The target is a bacterial ribbon-helix-helix domain-containing protein, with the sequence: MSALERATSTTLVGRNIRVNGRRTSARLEPSMWTAFYDIARREGRHVDDIATEIANLKRPETSLTAALRVFIMAYYREAATEQGHKDAGHGMREPAQVWSNQGTFSEALEAVSQLVSVAA

The starting design is a 69-residue minibinder: NKTEKVIELIDEKYEQLSIKFEANFKILQEAASGEREMSEEEVEEYFESQEELLELMIELKEKRKKLLQ

In silico complex, binder last:
């Protein structure tokens, strides 16, 4: 295992995304990028559209990077929690195959709006 | 010289945390898709671990940035 491979794995990854039609750069951990693209695929949305919603919801003082991290973490927490409810037979009305589309995304956006009031 | 050694230690620790973060995140992704069964309590434990790992990773990057000033 070369030192170069090890150093490369610790580097934040900068990627260009479009926010409100403007090219913007964000630097995130590689696993966070993978997760963000996974969310987009699950929701049937483009990453630029999700990033735009997040940017419009966050406070101006909050960086886009911080808001993206909060959104991604909240999304998977909610998605995994809802799947756990279905497995335990809690009587949730959500279809097993469409477990995240209405509630999970909205909860993740809510976490972004609350970040401004909590992270301060 | 000492600053370079501290940066090396930061990068080594960051890599260790990143590996754990990625492994745990995969588990949460599998739980979310139904490929892995997890109780609500287990989901919360993994999520709490992910928050701690992310906070530490961010702190290490901030310390690294300050050392390069």
């Amino acid at each position: 295992m070369s030192a170069l491979e090890r150093a490369t794995s610790t580097t934040l990854v900068g990627r260009n995304i479009r926010v409100n039609g403007r090219r913007t750069s964000a630097r995130l951990e590689p696993s966070m990028w993978t997760a963000f693209y996974d969310i987009a695929r699950r929701e049937g949305r483009h990453v630029d559209d999700i990033a735009t919603e997040i940017a419009n919801l966050k406070r101006p003082e909050t960086s886009l990077t911080a808001a993206l991290r909060v959104f991604i973490m909240a999304y998977y927490r909610e998605a995994a929690t809802e799947q756990g409810h279905k497995d335990a037979g809690h009587g949730m009305r959500e279809p097993a195959q469409v477990w995240s589309n209405q509630g999970t995304f909205s909860e993740a956006l809510e976490a972004v709006s609350q970040l401004v009031s909590v992270a301060a | 010289n000492k600053t370079e050694k501290v940066i090396e230690l930061i990068d080594e620790k960051y890599e260790q945390l990143s590996i754990k973060f990625e492994a745990n995140f995969k588990i949460l992704q599998e739980a979310a898709s139904g490929e892995r069964e997890m109780s609500e309590e287990e989901v919360e434990e993994y999520f709490e671990s992910q928050e701690e790992l992310l906070e530490l990773m961010i702190e290490l990057k901030e310390k690294r940035k300050k050392l390069l000033q």

The site is a largely helical surface, with the target's Met32, Ala35, Ile72, Met73 and Tyr76 forming a hydrophobic patch flanked by Arg69 and Arg77. The binder meets it with two helices, the first presenting Phe21 and Phe25, the second Glu44, Phe47 and Leu54. All structures and binding effects here are model predictions, and experiments might show something different. Each design is compared with its parent, the best design up to that point.

## Design 1: position 50

The first replacement is glutamine 50 to asparagine, in the binder's second helix, where the glutamine rests against the target's Met73. This is predicted to boost binding greatly, and the design becomes the parent.

Asn50 still lies against Met73. The same amide on a shorter side chain may fit more comfortably beside the methionine, but the unchanged contact does not explain so large a gain.

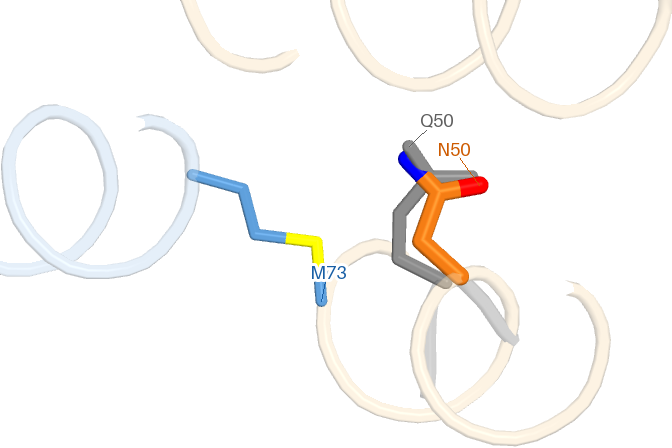
Glutamine 50 to asparagine beside the target's Met73, with the old side chain gray, the new one orange and target residues blue. The close-ups each come from a single predicted structure, whose polar contacts are dashed; the text follows the consensus of the predictions, so the two can differ.

## Design 2: positions 32 and 47

Alanine 32 to leucine is paired with phenylalanine 47 to glutamate. The alanine touches the target's Ala79 and Ala80, while the phenylalanine covers its Met73, Ala74 and Arg77. The result is expected to be a much weaker binder.

No reliable binding arrangement emerges. Leucine may crowd a close approach, and glutamate puts a charge where a ring lay on largely nonpolar atoms. Either could be responsible.

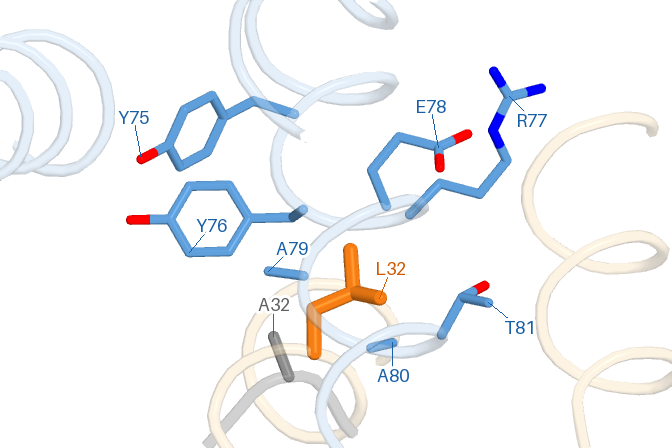
Alanine 32 to leucine, overlaid on the parent's pose near the target's Tyr76, Ala79 and Ala80.

## Design 3: positions 40 and 47

This design combines glutamate 40 to proline with phenylalanine 47 to leucine, altering second-helix residues that meet the target's Thr81 and its Met73, Ala74 and Arg77, respectively. The pair is predicted to diminish binding sharply.

The binder's placement is again uncertain. Leucine is hydrophobic but lacks the ring's broad face, and proline may also disturb the start of the helix.

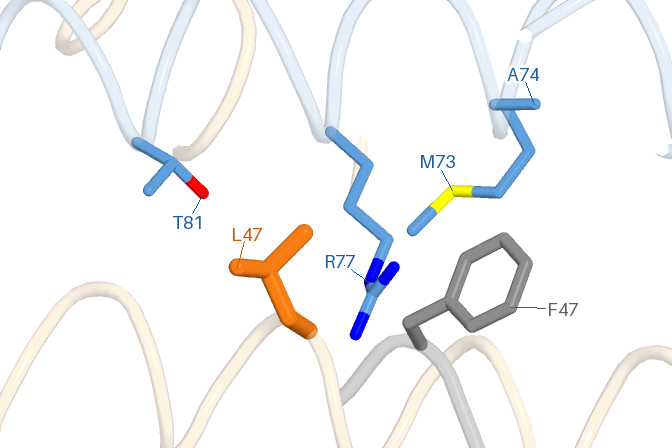
Phenylalanine 47 to leucine near the target's Met73, Ala74 and Arg77.

## Design 4: positions 14, 32 and 51

The replacements are tyrosine 14 to phenylalanine, alanine 32 to tyrosine and glutamate 51 to methionine. In the parent, Tyr14 grazes the target's Leu12 and Arg69, Ala32 sits against its Ala79 and Ala80, and Glu51 brushes its Met73. A far weaker binder is expected.

The binder adopts another pose, with Phe14 on the target's Ala80, Tyr32 on its Ala66, Val70 and Leu115, and Met51 on its Met32. Added hydrophobic surface may encourage this rearrangement, though no single replacement can be blamed.

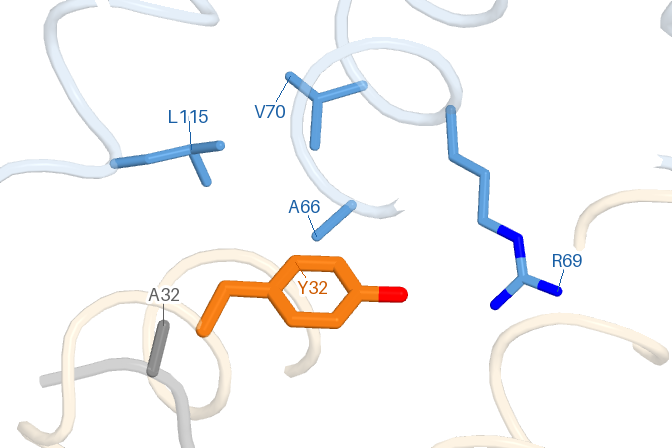
Alanine 32 to tyrosine near the target's Ala66, Val70 and Leu115, with the parent overlaid on the new pose.

## Design 5: positions 21, 25 and 51

Here phenylalanine 21 to tyrosine joins phenylalanine 25 to lysine and glutamate 51 to lysine. Both rings touch the target's Met32 and Met73, Phe25 also reaches its Ala35, Ile72 and Tyr76, and Glu51 only skims Met73. Together the replacements are predicted to diminish binding severely.

The pose shifts. Tyr21 keeps only the target's Met32, Lys25 keeps Met32 and Tyr76, and Lys51 finds no lasting partner. Polar groups probably suit this hydrophobic patch poorly.

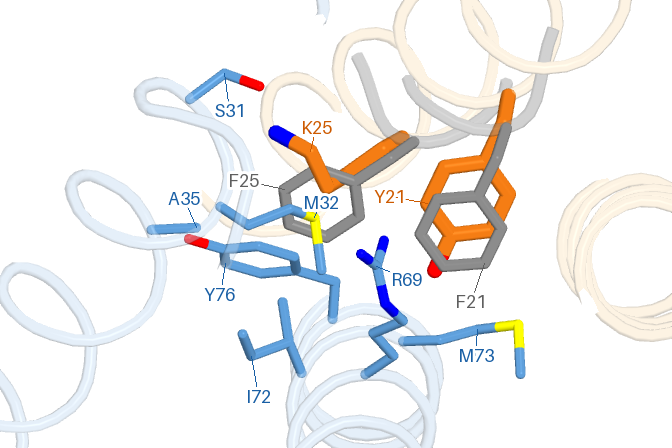
Phenylalanine 25 to lysine and phenylalanine 21 to tyrosine near the target's Met32, Met73 and Tyr76.

## Design 6: positions 22 and 47

Glutamate 22 to lysine accompanies phenylalanine 47 to tyrosine. The glutamate lies against the target's Glu29 and hydrogen bonds to its Ser31, and the ring rests on its Met73, Ala74 and Arg77. This design is expected to be a much weaker binder.

It has no dependable pose. Lysine cannot accept a hydrogen bond as glutamate does, and tyrosine's hydroxyl may be awkward to accommodate, but the two effects cannot be separated.

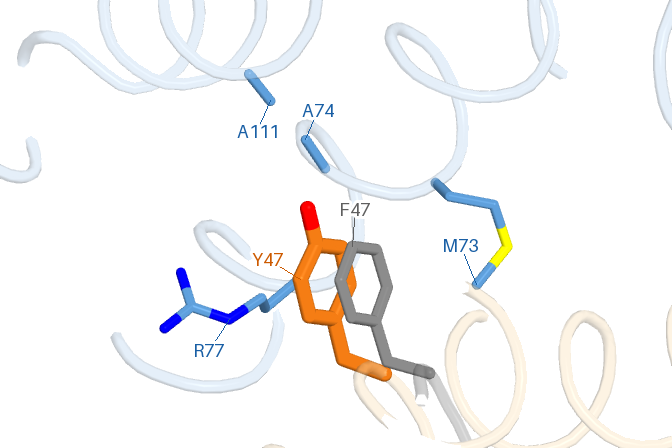
Phenylalanine 47 to tyrosine beside the target's Met73, Ala74 and Arg77.

## Design 7: position 59

Glutamate 59 to alanine shortens a second-helix residue that just reaches the target's Val118. The replacement is predicted to diminish binding.

Ala59 makes no consistent contact with the target. Losing so faint a touch hardly accounts for the decline.

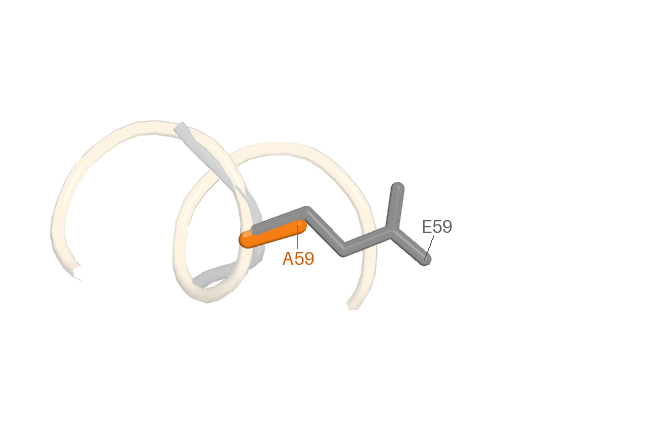
Glutamate 59 to alanine, with the parent overlaid on the new pose and no target residue close enough to draw.

## Design 8: position 19

Isoleucine 19 to glutamine alters a first-helix residue with no regular partner on the target. Predicted binding is essentially unchanged, and the parent is retained.

Gln19 also stays clear of the target, which probably explains why either a hydrophobic or a polar side chain serves.

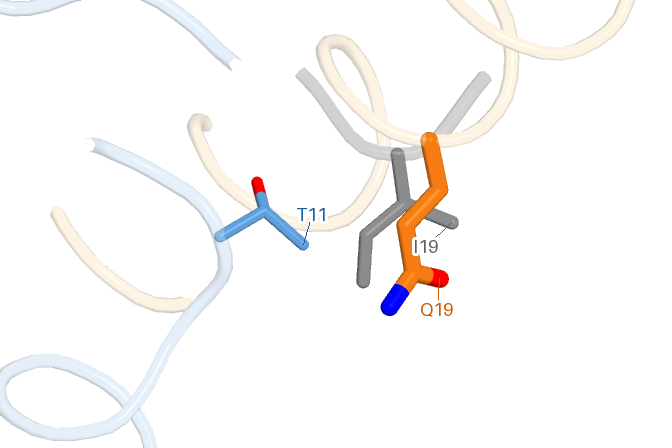
Isoleucine 19 to glutamine near the target's Thr11.

## Design 9: position 14

Tyrosine 14 to phenylalanine, now alone, removes the hydroxyl from a ring that lightly touches the target's Leu12 and Arg69. The design is expected to be a stronger binder and becomes the parent.

Phe14 settles against Leu12, plausibly because a wholly nonpolar ring suits the leucine. The predicted loss in design 4 therefore probably involves the accompanying replacements.

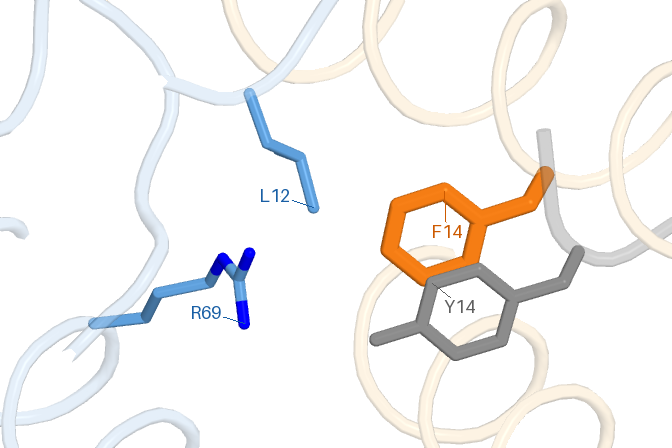
Tyrosine 14 to phenylalanine beside the target's Leu12 and Arg69.

## Design 10: positions 11 and 22

Aspartate 11 to glutamate comes with glutamate 22 to arginine. Asp11 has no lasting target contact, whereas Glu22 rests on the target's Glu29 and Ser31 and hydrogen bonds to the serine. The combination is predicted to diminish binding greatly.

The binder docks differently, with Arg22 against the target's Arg77 and Glu11 still unengaged. Losing the Ser31 hydrogen bond is a likely contributor, although neither replacement is tested alone.

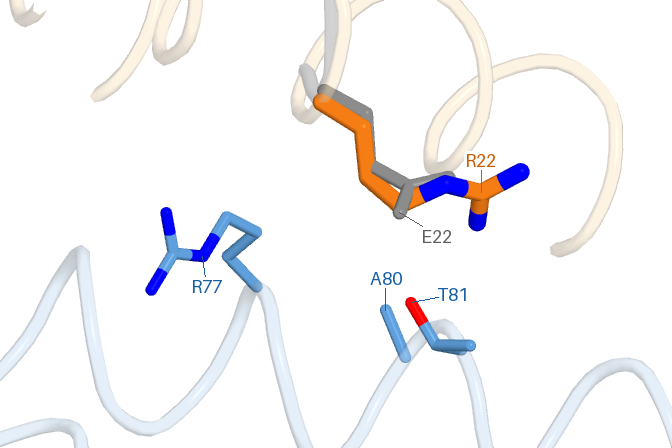
Glutamate 22 to arginine near the target's Arg77, Ala80 and Thr81, with the parent overlaid on the new pose.

## Design 11: position 25

Phenylalanine 25 to tyrosine adds a hydroxyl to the ring nestled among the target's Met32, Ala35, Ile72, Met73 and Tyr76. From this one replacement, a far weaker binder is expected.

The binder no longer has a well-defined placement. The pocket probably offers a buried polar group neither room nor a partner, which also fits the result with lysine in design 5.

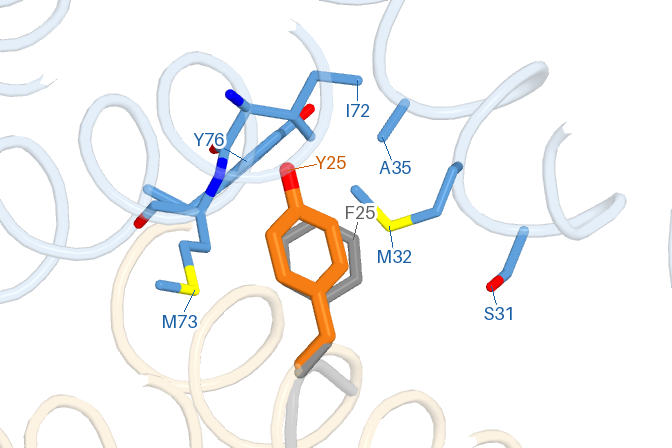
Phenylalanine 25 to tyrosine, overlaid on the parent's pose among the target's Met32, Ala35, Ile72, Met73 and Tyr76.

## Design 12: position 51

Glutamate 51 to tryptophan puts a large ring where the parent only brushes the target's Met73. This is predicted to diminish binding.

In a different pose, Trp51 occupies the target's Met32, Ala35, Ile72, Met73 and Tyr76 pocket, previously held by the binder's Phe25. A hydrophobic residue here may compete for that pocket, as methionine's move to Met32 in design 4 also suggests.

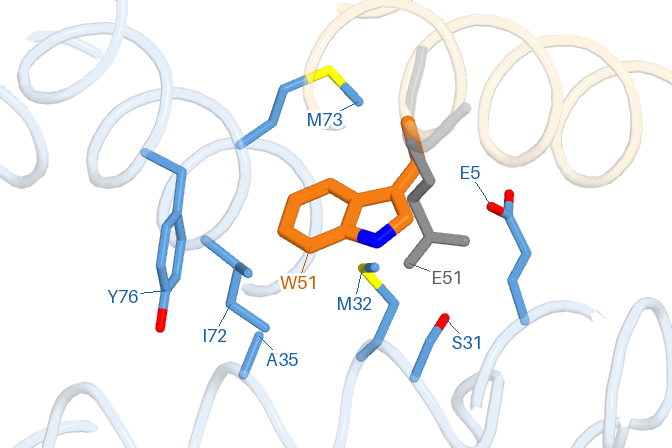
Glutamate 51 to tryptophan among the target's Met32, Ile72, Met73 and Tyr76, with the parent overlaid on the new pose.

## Design 13: position 7

Isoleucine 7 to proline changes a first-helix residue that does not engage the target. The design is expected to be a much weaker binder.

Pro7 makes no steady contact either, yet the pose changes. Proline lacks the backbone hydrogen that helical bonding needs, so the damage probably comes through the binder's own structure.

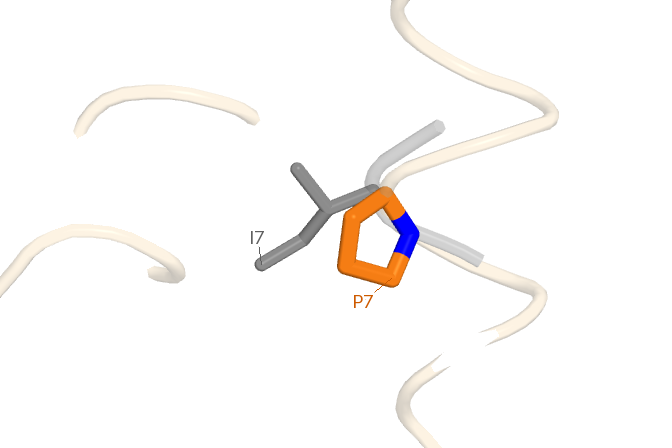
Isoleucine 7 to proline, with the parent overlaid on the new pose and no target residue within drawing range.

## Design 14: positions 19 and 61

Isoleucine 19 to glutamine returns alongside lysine 61 to glutamate. Neither original residue holds a contact with the target. The pair is predicted to boost binding, and both replacements pass into the new parent.

The binder's Glu61 forms a salt bridge with the target's Arg69, while Gln19 remains free. Since the glutamine alone makes no predicted difference in design 8, the charge reversal probably supplies the gain, turning possible repulsion into attraction.

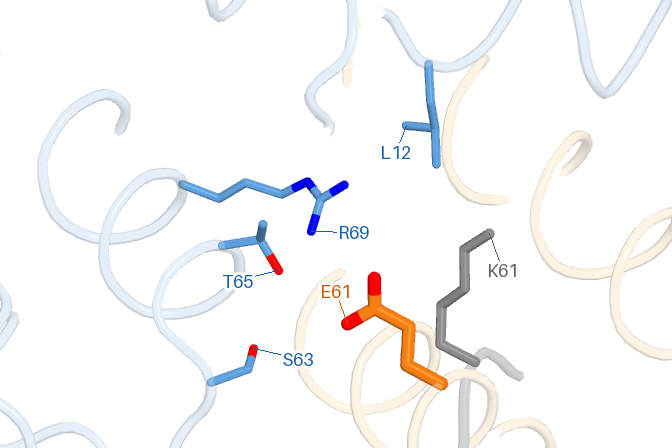
Lysine 61 to glutamate near the target's Ser63, Thr65 and Arg69.

## Design 15: position 22

Glutamate 22 to asparagine alters the residue that lies against the target's Glu29 and hydrogen bonds to its Ser31. A weaker binder is expected.

Asn22 preserves a hydrogen bond to Ser31 but loses the packing on Glu29. Taken with the lysine and arginine designs, this suggests the position needs glutamate's particular combination of reach and charged hydrogen-bond acceptor.

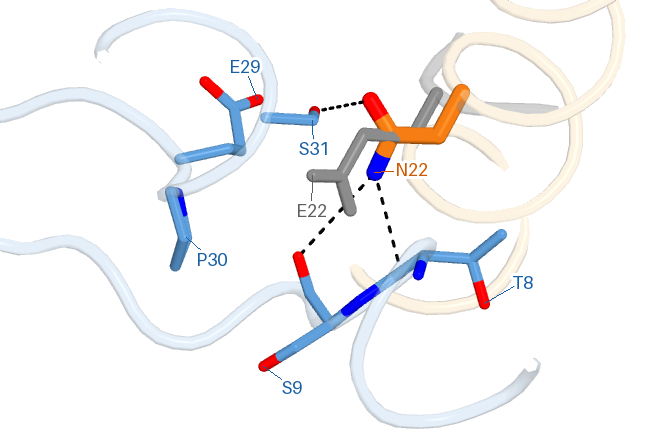
Glutamate 22 to asparagine near the target's Glu29, Pro30 and Ser31.

## Design 16: positions 32, 41 and 59

The replacements are alanine 32 to serine, glutamate 41 to lysine and glutamate 59 to alanine. Only Ala32 touches the target in the parent, at Ala79 and Ala80. This combination is predicted to boost binding and becomes the parent.

The pose shifts, bringing Ser32 against the target's Tyr76 and Trp99, while Lys41 and Ala59 stay unengaged. The binder's Glu22 and Phe25 gain packing on the target's Ser31, and Phe47 trades Met73 for Tyr76. The binder's Glu40 and Val43 leave the target's Thr81 and Ala80. The new seating may explain the gain, but no replacement can be singled out, and Ala59 alone is unfavorable in design 7.

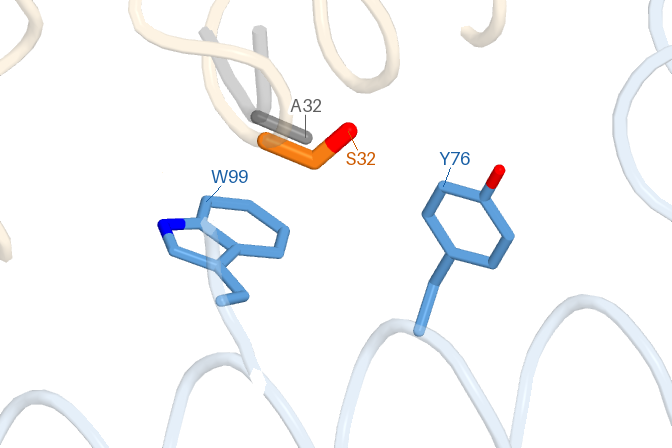
Alanine 32 to serine beside the target's Tyr76 and Trp99, with the parent overlaid on the new pose.

## Design 17: position 44

Glutamate 44 to asparagine neutralizes a second-helix residue that forms a salt bridge with the target's Arg77. Binding is predicted to stay about the same, so the parent stands.

Asn44 has no steady partner. The bridge may be dispensable because the binder's Glu51 also pairs with Arg77 in the parent.

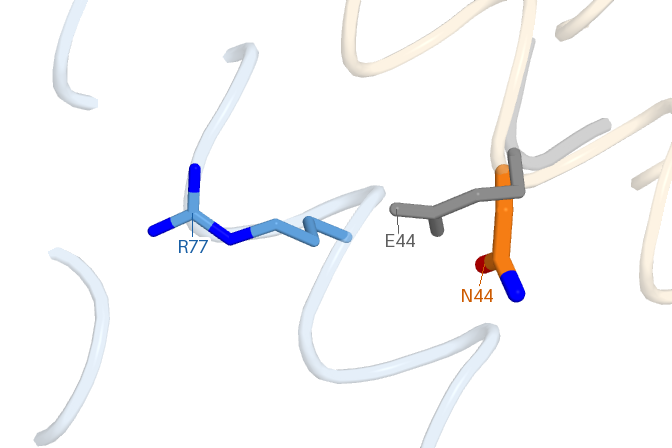
Glutamate 44 to asparagine near the target's Arg77.

## Design 18: positions 18, 19 and 32

This design makes serine 18 to lysine, glutamine 19 to lysine and serine 32 to phenylalanine. Ser18 rests on the target's Thr11 and hydrogen bonds to its Glu29, Gln19 grazes Thr11, and Ser32 meets its Tyr76 and Trp99. It is expected to be a far weaker binder.

Lys18 hydrogen bonds to Thr11 and lies against the target's Leu12 and Glu29, Lys19 still grazes Thr11, and Phe32 adds the target's Ala80. The binder's Phe47 and Leu54 pick up Met73, but its Glu22 loses packing on Ser31 and the Glu61 salt bridge to Arg69 breaks. The larger side chains may together push the helices out of place.

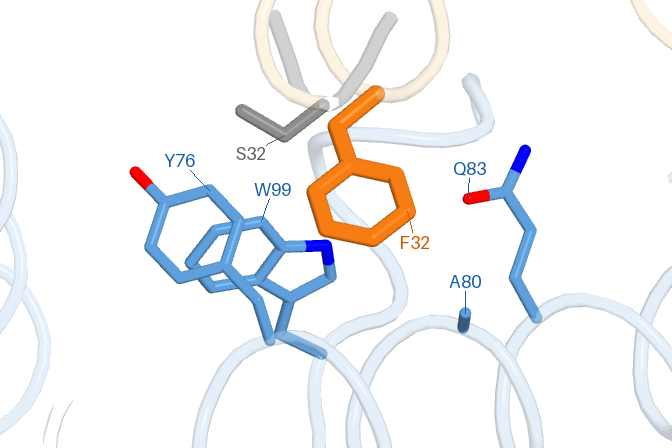
Serine 32 to phenylalanine near the target's Tyr76, Ala80 and Trp99.

## Design 19: positions 21 and 47

Phenylalanine 21 to tyrosine is combined with phenylalanine 47 to isoleucine. Phe21 covers the target's Glu29, Met32 and Met73, and Phe47 its Tyr76, Arg77, Ala80 and Trp99. These replacements are predicted to diminish binding substantially.

Tyr21 retains only Met32 and Ile47 only Arg77, and the binder's Glu15 loses its hydrogen bond to the target's Thr11. Poorer packing on both helices probably underlies the decline.

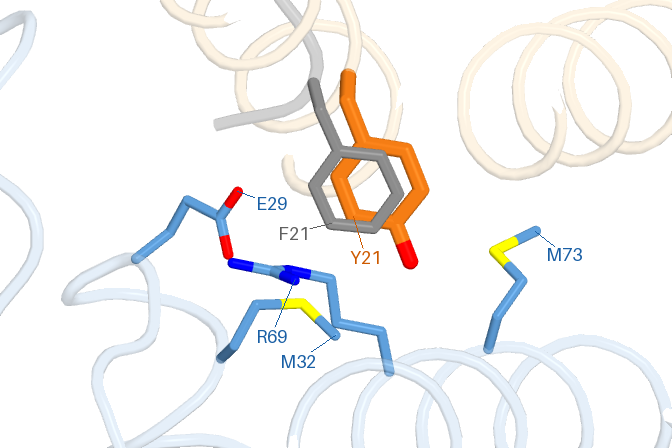
Phenylalanine 21 to tyrosine near the target's Glu29, Met32 and Met73.

## What the target wants

The best overall is design 16, expected to be a much stronger binder than the starting design, with a confidently modelled interface. It carries Phe14, Gln19, Ser32, Lys41, Asn50, Ala59 and Glu61: NKTEKVIELIDEKFEQLSQKFEANFKILQEASSGEREMSEKEVEEYFESNEELLELMIALEEKRKKLLQ

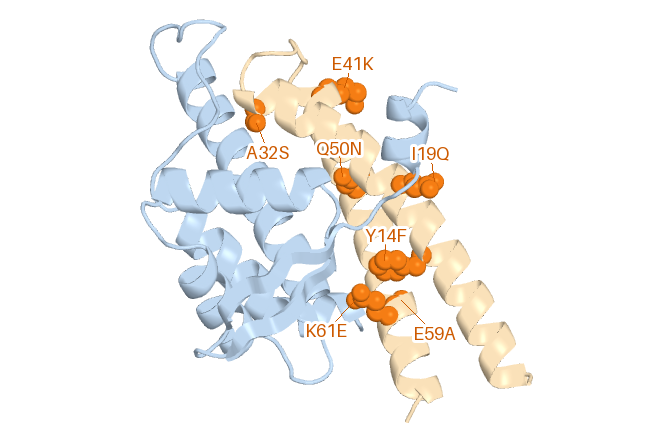
The final complex, with the target pale blue, the binder pale orange and side chains that differ from the start as orange spheres.

The predictions favor a core of phenylalanines. The clearest case is the binder's Phe25, in the pocket formed by the target's Met32, Ala35, Ile72, Met73 and Tyr76, where even an added hydroxyl is costly. Phe21 by the methionines and Phe47 by the target's Tyr76, Arg77 and Trp99 also appear worth keeping, though they are only ever replaced in combinations.

Around that core, the predictions favor asparagine at binder position 50 against the target's Met73, phenylalanine at 14 toward its Leu12, glutamate at 22 for its Ser31 and glutamate at 61 for its Arg69. Position 32 appears to suit a small residue, since every design with a bulky one fares far worse, albeit with other replacements present. Position 19 accepts isoleucine or glutamine, and the salt bridge from 44 seems optional.

The predictions argue against proline within the helices, polar groups in the hydrophobic patch, positive charge at 22 and large hydrophobic residues at 51. Extra contacts at one position do not appear to pay when they displace the rest of the interface.